Designing a minibinder against a GIY-YIG nuclease family protein

The target, a GIY-YIG nuclease family protein from Dependentiae bacterium, poses a problem of mixed chemistry. Its site spans helices, strands and loops, with greasy side chains set among charged ones. A binder has to cover the former while leaving the latter access to water or a polar partner. All structures and effects described here come from computation, not from experiment.

Target sequence: MEFYLYILKCNDESYYIGHTENLEKRVSEHNEGLYKCYTFNRRPLKLVYTEKFTSRLEALTAERKIKKWTRQKKERLIMFGWKSFIK

Starting binder, 91 residues: MSEEEVEREAERIARAVVRNALEALRRGEPHVYVSVPQRFLQSRGAQLRFARALRRAMRRVLRENPDLPPRVKRFGRRYIRVAEDIIRDYQ

Co-folded model of the target and the binder:
Amino acid sequence: MEFYLYILKCNDESYYIGHTENLEKRVSEHNEGLYKCYTFNRRPLKLVYTEKFTSRLEALTAERKIKKWTRQKKERLIMFGWKSFIK
Amino acid sequence: MSEEEVEREAERIARAVVRNALEALRRGEPHVYVSVPQRFLQSRGAQLRFARALRRAMRRVLRENPDLPPRVKRFGRRYIRVAEDIIRDYQ
Repeated sequence: MEFYLYILKCNDESYYIGHTENLEKRVSEHNEGLYKCYTFNRRPLKLVYTEKFTSRLEALTAERKIKKWTRQKKERLIMFGWKSFIK
Repeated sequence: MSEEEVEREAERIARAVVRNALEALRRGEPHVYVSVPQRFLQSRGAQLRFARALRRAMRRVLRENPDLPPRVKRFGRRYIRVAEDIIRDYQ
């Protein structure tokens, strides 16, 4: 079973980070307004980053880590990928 | 990757960033990112070379187009800031 970390860019230029087992369904649900959460009043949303994991714990751990990052670090991940952080 | 290929791809990305941001602004949508192709990022040295090339290209595109909408210029400057962050990490 595959688990996905994802980043959505909101219409106000902010970012939402989450994880899911089904990317297409989750992004569609956010844009349709099925969730009364951060993204609801910030639609339309664009998927700008995904990463696949083999466990939910790994995806959740990555989500929690990235949520704490500055805007610039999130953008570095989106533009250049994880390899840009590895020394 | 040759220096010429790096410079050409960085130029392509910089112009695509501006073009895509203008289109997104027109449509009322979030700005679409142009990611750096992984083939240019295969080593720390390659990443540094690409970050420097991208910073140059983006600065040039913004300088040559001073009348761009502020939101588009701001989005382009985000790429410069990310490139600078990568360059700083290698120092």

Every change is made in the binder, and each variant is compared with the current lead, initially the starting design.

1. What happens with L41I + R78K? Prediction: The effect is strongly negative, and the starting design remains the lead. Binder loop residue Leu41 rests against target Phe80, while Arg78 in binder helix 3 forms a salt bridge with target Glu75. Both changes look conservative, yet the variant cannot be placed reliably on the target, and their contributions cannot be separated here.

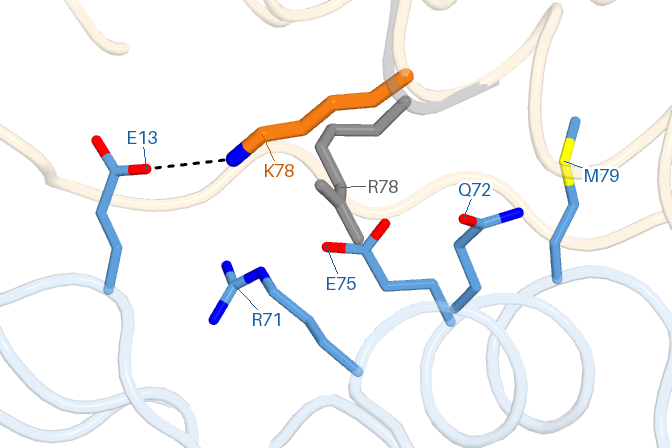
R78K near target Glu13, Arg71, Gln72, Glu75 and Met79, with the old side chain gray, the new one orange and target residues blue. These views use one predicted model apiece and draw its polar contacts as dashes; the text follows the consensus of the predictions, so the two can differ.

2. How does A51S fare? Prediction: It has a large negative effect and is dropped. Ala51, in binder helix 2, only grazes target Phe80, and with serine no dependable complex emerges. A hydroxyl may be poorly suited to a spot beside an aromatic ring.

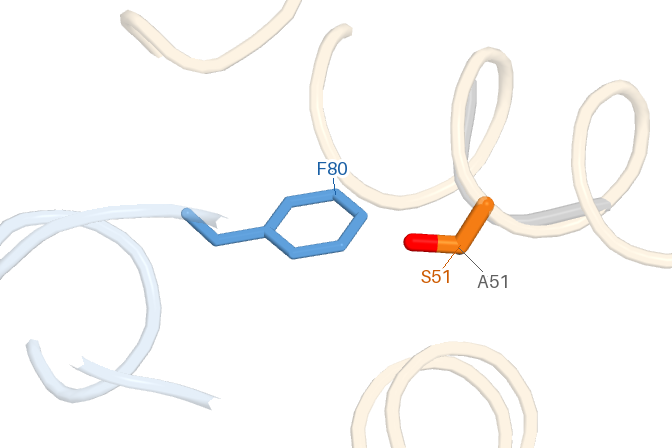
A51S laid onto the earlier design's pose, beside target Phe80.

3. What does P30L do? Prediction: The effect is negative, so proline stays. Binder loop residue Pro30 lies against target Lys9, Cys10, Pro44 and Lys46. Leucine trades Pro44 for Leu45, and binder Gln38 gains a hydrogen bond to the target's Phe80 backbone, but binder Glu29 loses its salt bridge with Lys46. Proline's rigid ring may help position its neighbor.

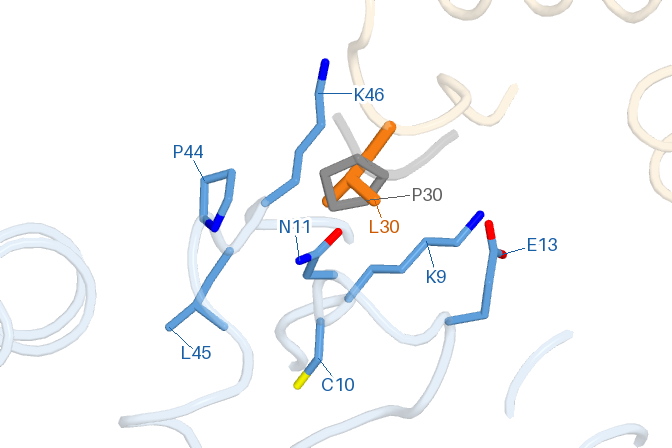
P30L among target Lys9, Cys10, Asn11, Glu13, Pro44, Leu45 and Lys46.

4. What follows from S35H + L41P? Prediction: A strongly negative effect rules the pair out. In the binder's loop, histidine keeps Ser35's hydrogen bond to the backbone of target Ile78, but proline gives up Leu41's contact with target Phe80. Binder Glu29 and Pro30 also lose packing on target Lys46 and Cys10, respectively. Uncovering Phe80 could be costly, though neither change is tested alone.

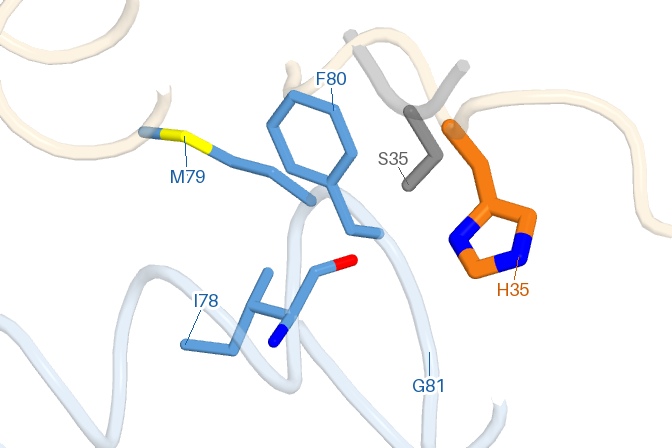
S35H near target Ile78, Met79, Phe80 and Gly81.

5. Where does Y79V lead? Prediction: The effect is sharply negative, and tyrosine is retained. Tyr79 in binder helix 3 leans on target Met79, a favorable pairing of aromatic ring and sulfur-containing side chain. With valine, the binding arrangement becomes uncertain. Valine is probably too short to fill the space, and it is also a poor helix former.

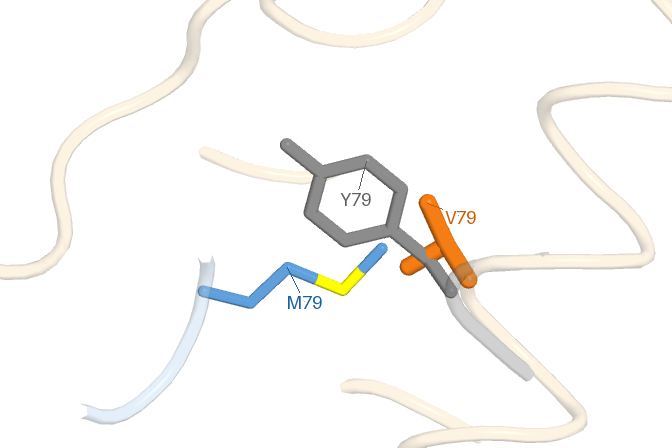
Y79V laid onto the earlier design's pose, beside target Met79.

6. How does Q47N + I86N compare? Prediction: This pair has a negative effect and is set aside. Position 47 in binder helix 2 stays at the fringe of the site. In helix 3, Ile86 packs against target Arg76 and Phe80, whereas asparagine hydrogen-bonds to Arg76 while still touching Phe80. Binder Tyr33 loses its hydrogen bond to target Tyr15, and new contacts elsewhere apparently do not compensate. Either change could be responsible.

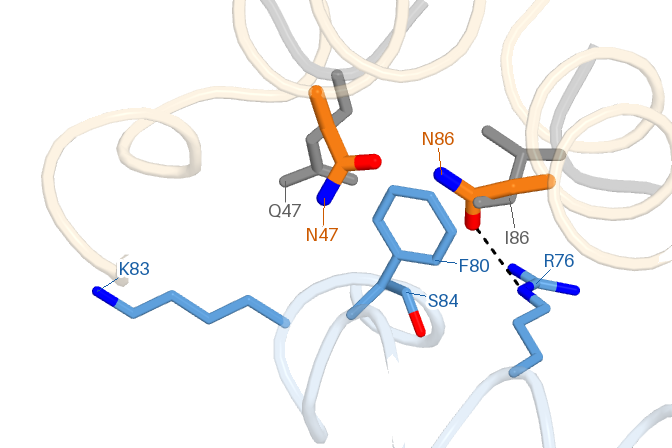
Q47N + I86N with target Arg76, Phe80, Lys83 and Ser84.

7. What is the effect of D89T? Prediction: It is strongly negative, leaving the lead unchanged. Asp89 in binder helix 3 forms a salt bridge with target Arg76, which neutral threonine hardly reaches. Binder Arg71 also loses its salt bridge with target Glu13, and binder Arg78 its packing on target Glu75. Arg76 seems to favor an acidic partner here.

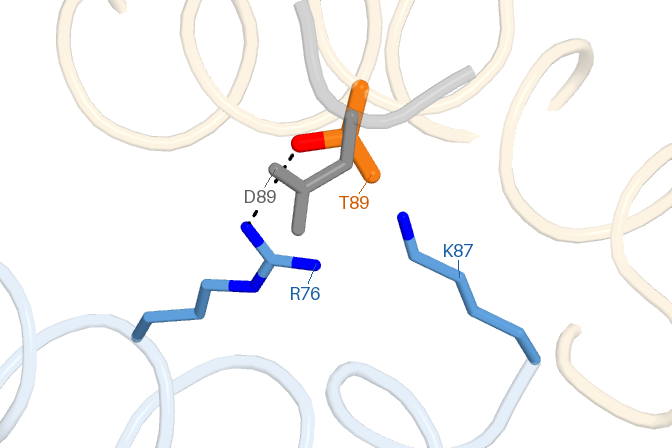
D89T near target Arg76 and Lys87.

8. What about R78K alone? Prediction: The effect is again strongly negative, and arginine stays. Lysine preserves the salt bridge with target Glu75 and remains near the like-charged target Arg71, but no longer packs against that arginine. Binder Pro30 also leaves target Cys10. These small differences do not readily explain so large a penalty, but keeping the charge is evidently not enough.

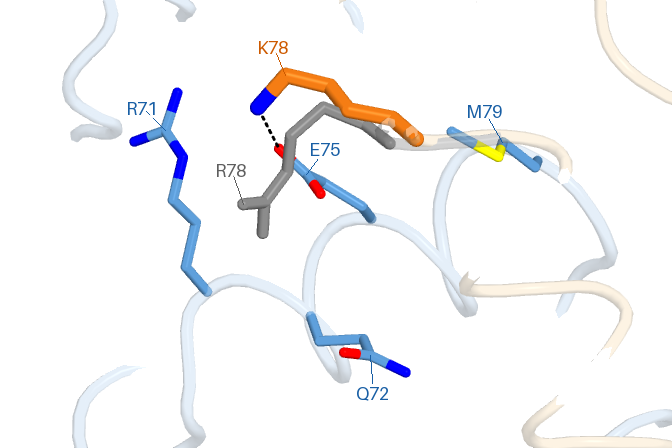
R78K with target Arg71, Gln72, Glu75 and Met79.

9. How does E29S turn out? Prediction: The change is discarded, with a large negative effect. Binder loop residue Glu29 lies along target Lys46 and pairs with its charge. The serine variant yields no trustworthy model of the complex, plausibly because a short, neutral side chain can do neither job.

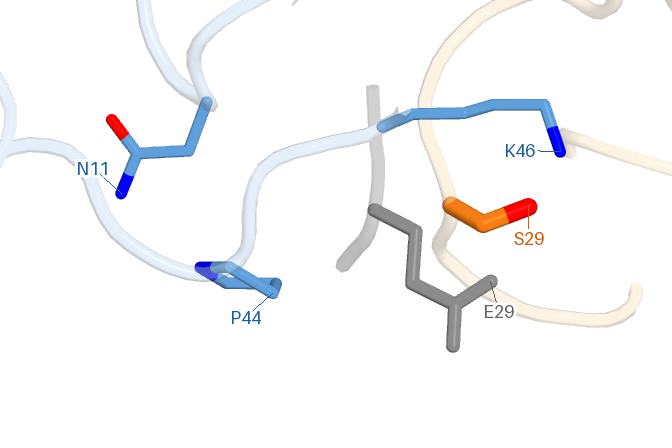
E29S near target Asn11, Pro44 and Lys46.

10. What comes of Y90F? Prediction: The effect is positive, and this variant becomes the current lead. Tyr90 in binder helix 3 makes no lasting contact, whereas phenylalanine settles against target Ser84 and Lys87. Binder Gln47 also reaches Ser84. Without its hydroxyl, the ring may be easier to bury. The gain comes although binder Arg71 loses its salt bridge with target Glu13 and binder Arg78 its packing on target Glu75.

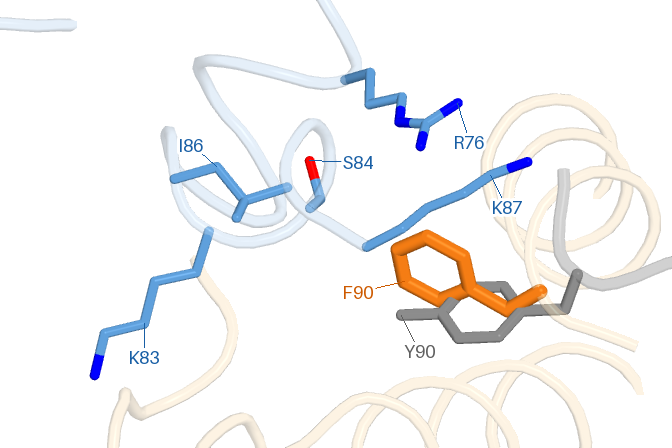
Y90F with target Arg76, Lys83, Ser84, Ile86 and Lys87.

11. What does P30Q do to the current lead? Prediction: Its effect is negative, so it is not kept. Glutamine hydrogen-bonds to the backbone of target Lys9 and Pro44, but gives up proline's packing on Cys10, Pro44 and Leu45. As with leucine, the salt bridge between binder Glu29 and target Lys46 disappears, supporting the idea that proline organizes this loop.

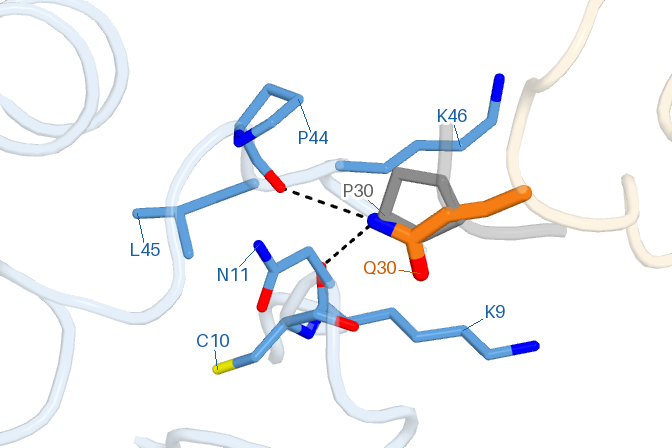
P30Q among target Lys9, Cys10, Asn11, Pro44, Leu45 and Lys46.

12. How does L54F perform? Prediction: Leucine remains, because the effect is negative. Leu54 in binder helix 2 touches target Phe80, but phenylalanine makes no consistent contact with the target. Binder Pro30 picks up target Asn11, apparently too little to compensate. The bulkier ring may not fit where leucine does.

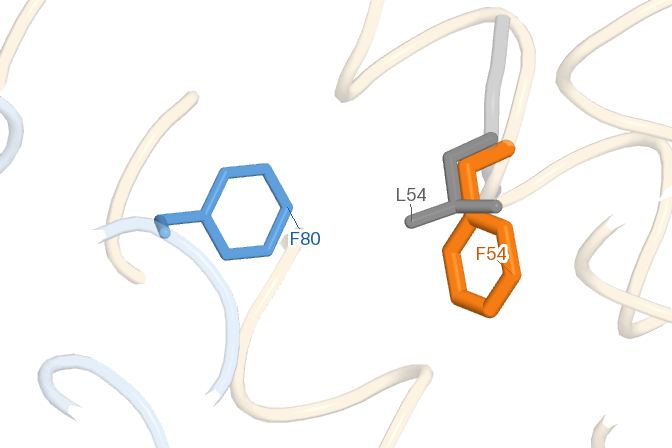
L54F near target Phe80.

13. What happens with A51M? Prediction: A positive effect makes this the current lead, with Y90F retained. Ala51 has no stable contact in the preceding lead, while methionine reaches target Phe80. Binder Gln38 and Arg71 gain hydrogen bonds to target Lys83 and the Asn11 backbone, respectively, while binder Tyr33, Ser35 and Val36 lose theirs to target Glu75, Ile78 and Met79. Taken with the serine result, this suggests that position 51 favors a long, nonpolar side chain.

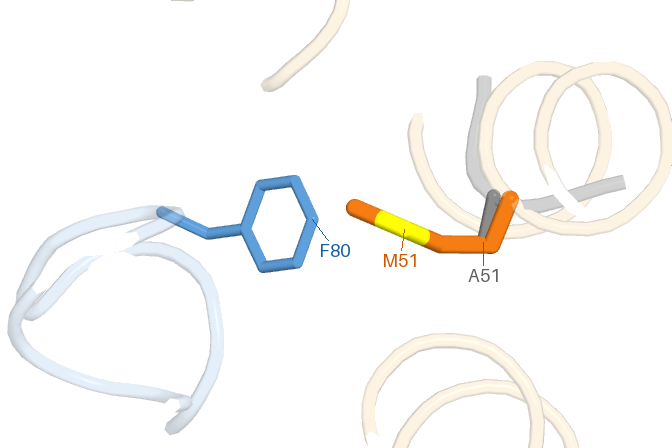
A51M beside target Phe80.

14. What follows from R44L + Q47W? Prediction: The effect is strongly negative, and neither change survives. In binder helix 2, Arg44 brushes target Lys87 and Gln47 hydrogen-bonds to the backbone of target Lys83. The variant has no well-defined placement. Tryptophan might crowd this edge, or losing arginine might matter, but the pair cannot distinguish these possibilities.

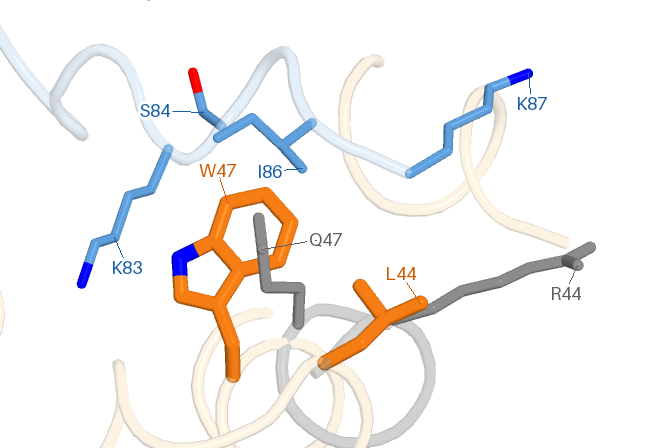
R44L + Q47W near target Lys83, Ser84, Ile86 and Lys87.

15. How does Q47M + R81N fare? Prediction: The effect is positive, and both changes join the current lead. Methionine replaces Gln47's backbone hydrogen bond with packing on target Lys83 and Ser84, while binder Gln38 loses its bond to Lys83. Position 81 in binder helix 3 only skims target Gln72, before and after. Methionine's flexible, nonpolar chain may suit lysine's hydrocarbon stem, but R81N could also contribute.

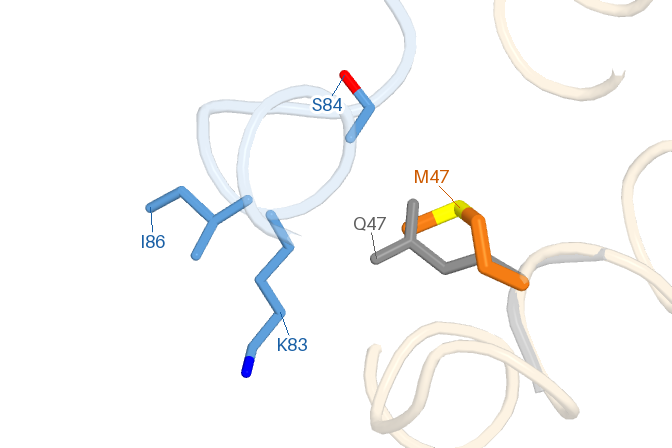
Q47M with target Lys83, Ser84 and Ile86.

16. What does F90G do? Prediction: It has a strongly negative effect, and phenylalanine is kept. Binder Phe90 now covers target Ser84, Ile86 and Lys87, and with glycine no convincing complex is found. Removing the ring eliminates that packing surface and may also loosen the end of helix 3.

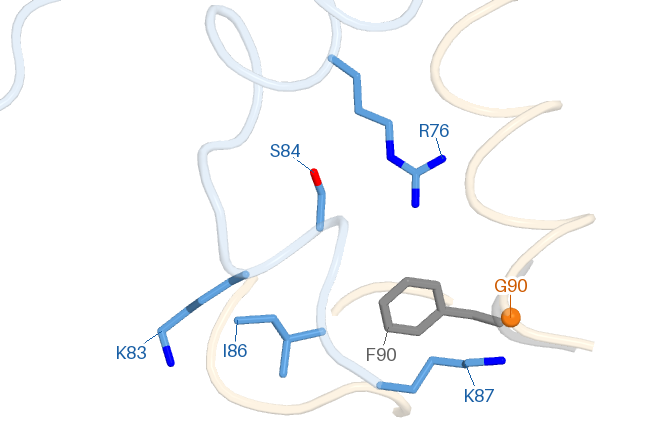
F90G laid onto the earlier design's pose, near target Arg76, Lys83, Ser84, Ile86 and Lys87.

The best design overall is variant 15, carrying Q47M + A51M + R81N + Y90F. It is predicted to be far better than the starting design, and its interface is modelled with confidence.

Final sequence: MSEEEVEREAERIARAVVRNALEALRRGEPHVYVSVPQRFLQSRGAMLRFMRALRRAMRRVLRENPDLPPRVKRFGRRYINVAEDIIRDFQ

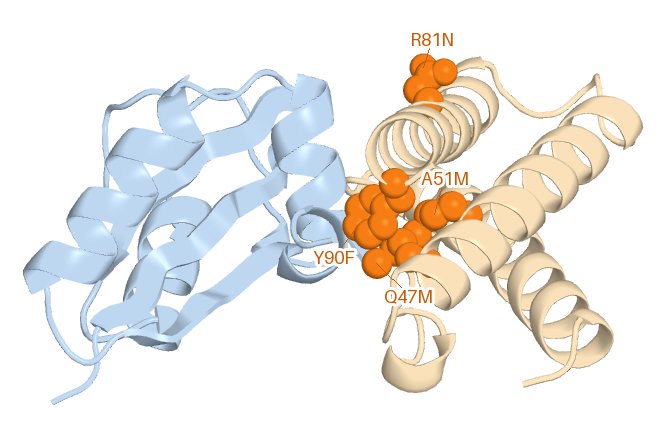
The whole final complex, with the target pale blue, the binder pale orange and side chains that differ from the start shown as orange spheres.

What does this target want from a binder? The predictions favor nonpolar cover around target Met79 and Phe80, supplied by binder Met51, Leu54 and Tyr79, alongside Val36, Val82 and Ile86. They favor extending that cover toward target Lys83, Ser84, Ile86 and Lys87 with binder Phe90 and possibly Met47, whose benefit is never isolated.

Around this patch, they favor specific charge partners: binder Glu29 for target Lys46, Arg78 for target Glu75 and Glu13, and Asp89 for target Arg76. Proline is preferred at binder position 30. Binder Tyr33, hydrogen-bonded to target Lys9 and Tyr15, and Asp85, also paired with Arg76, support the modelled interface but are untested.

The predictions disfavor neutralizing binder positions 29 or 89, shrinking the aromatics at 79 or 90, and placing serine at 51, phenylalanine at 54 or lysine at 78. New hydrogen bonds alone do not ensure a better predicted design, especially when they cost well-fitted packing or a salt bridge.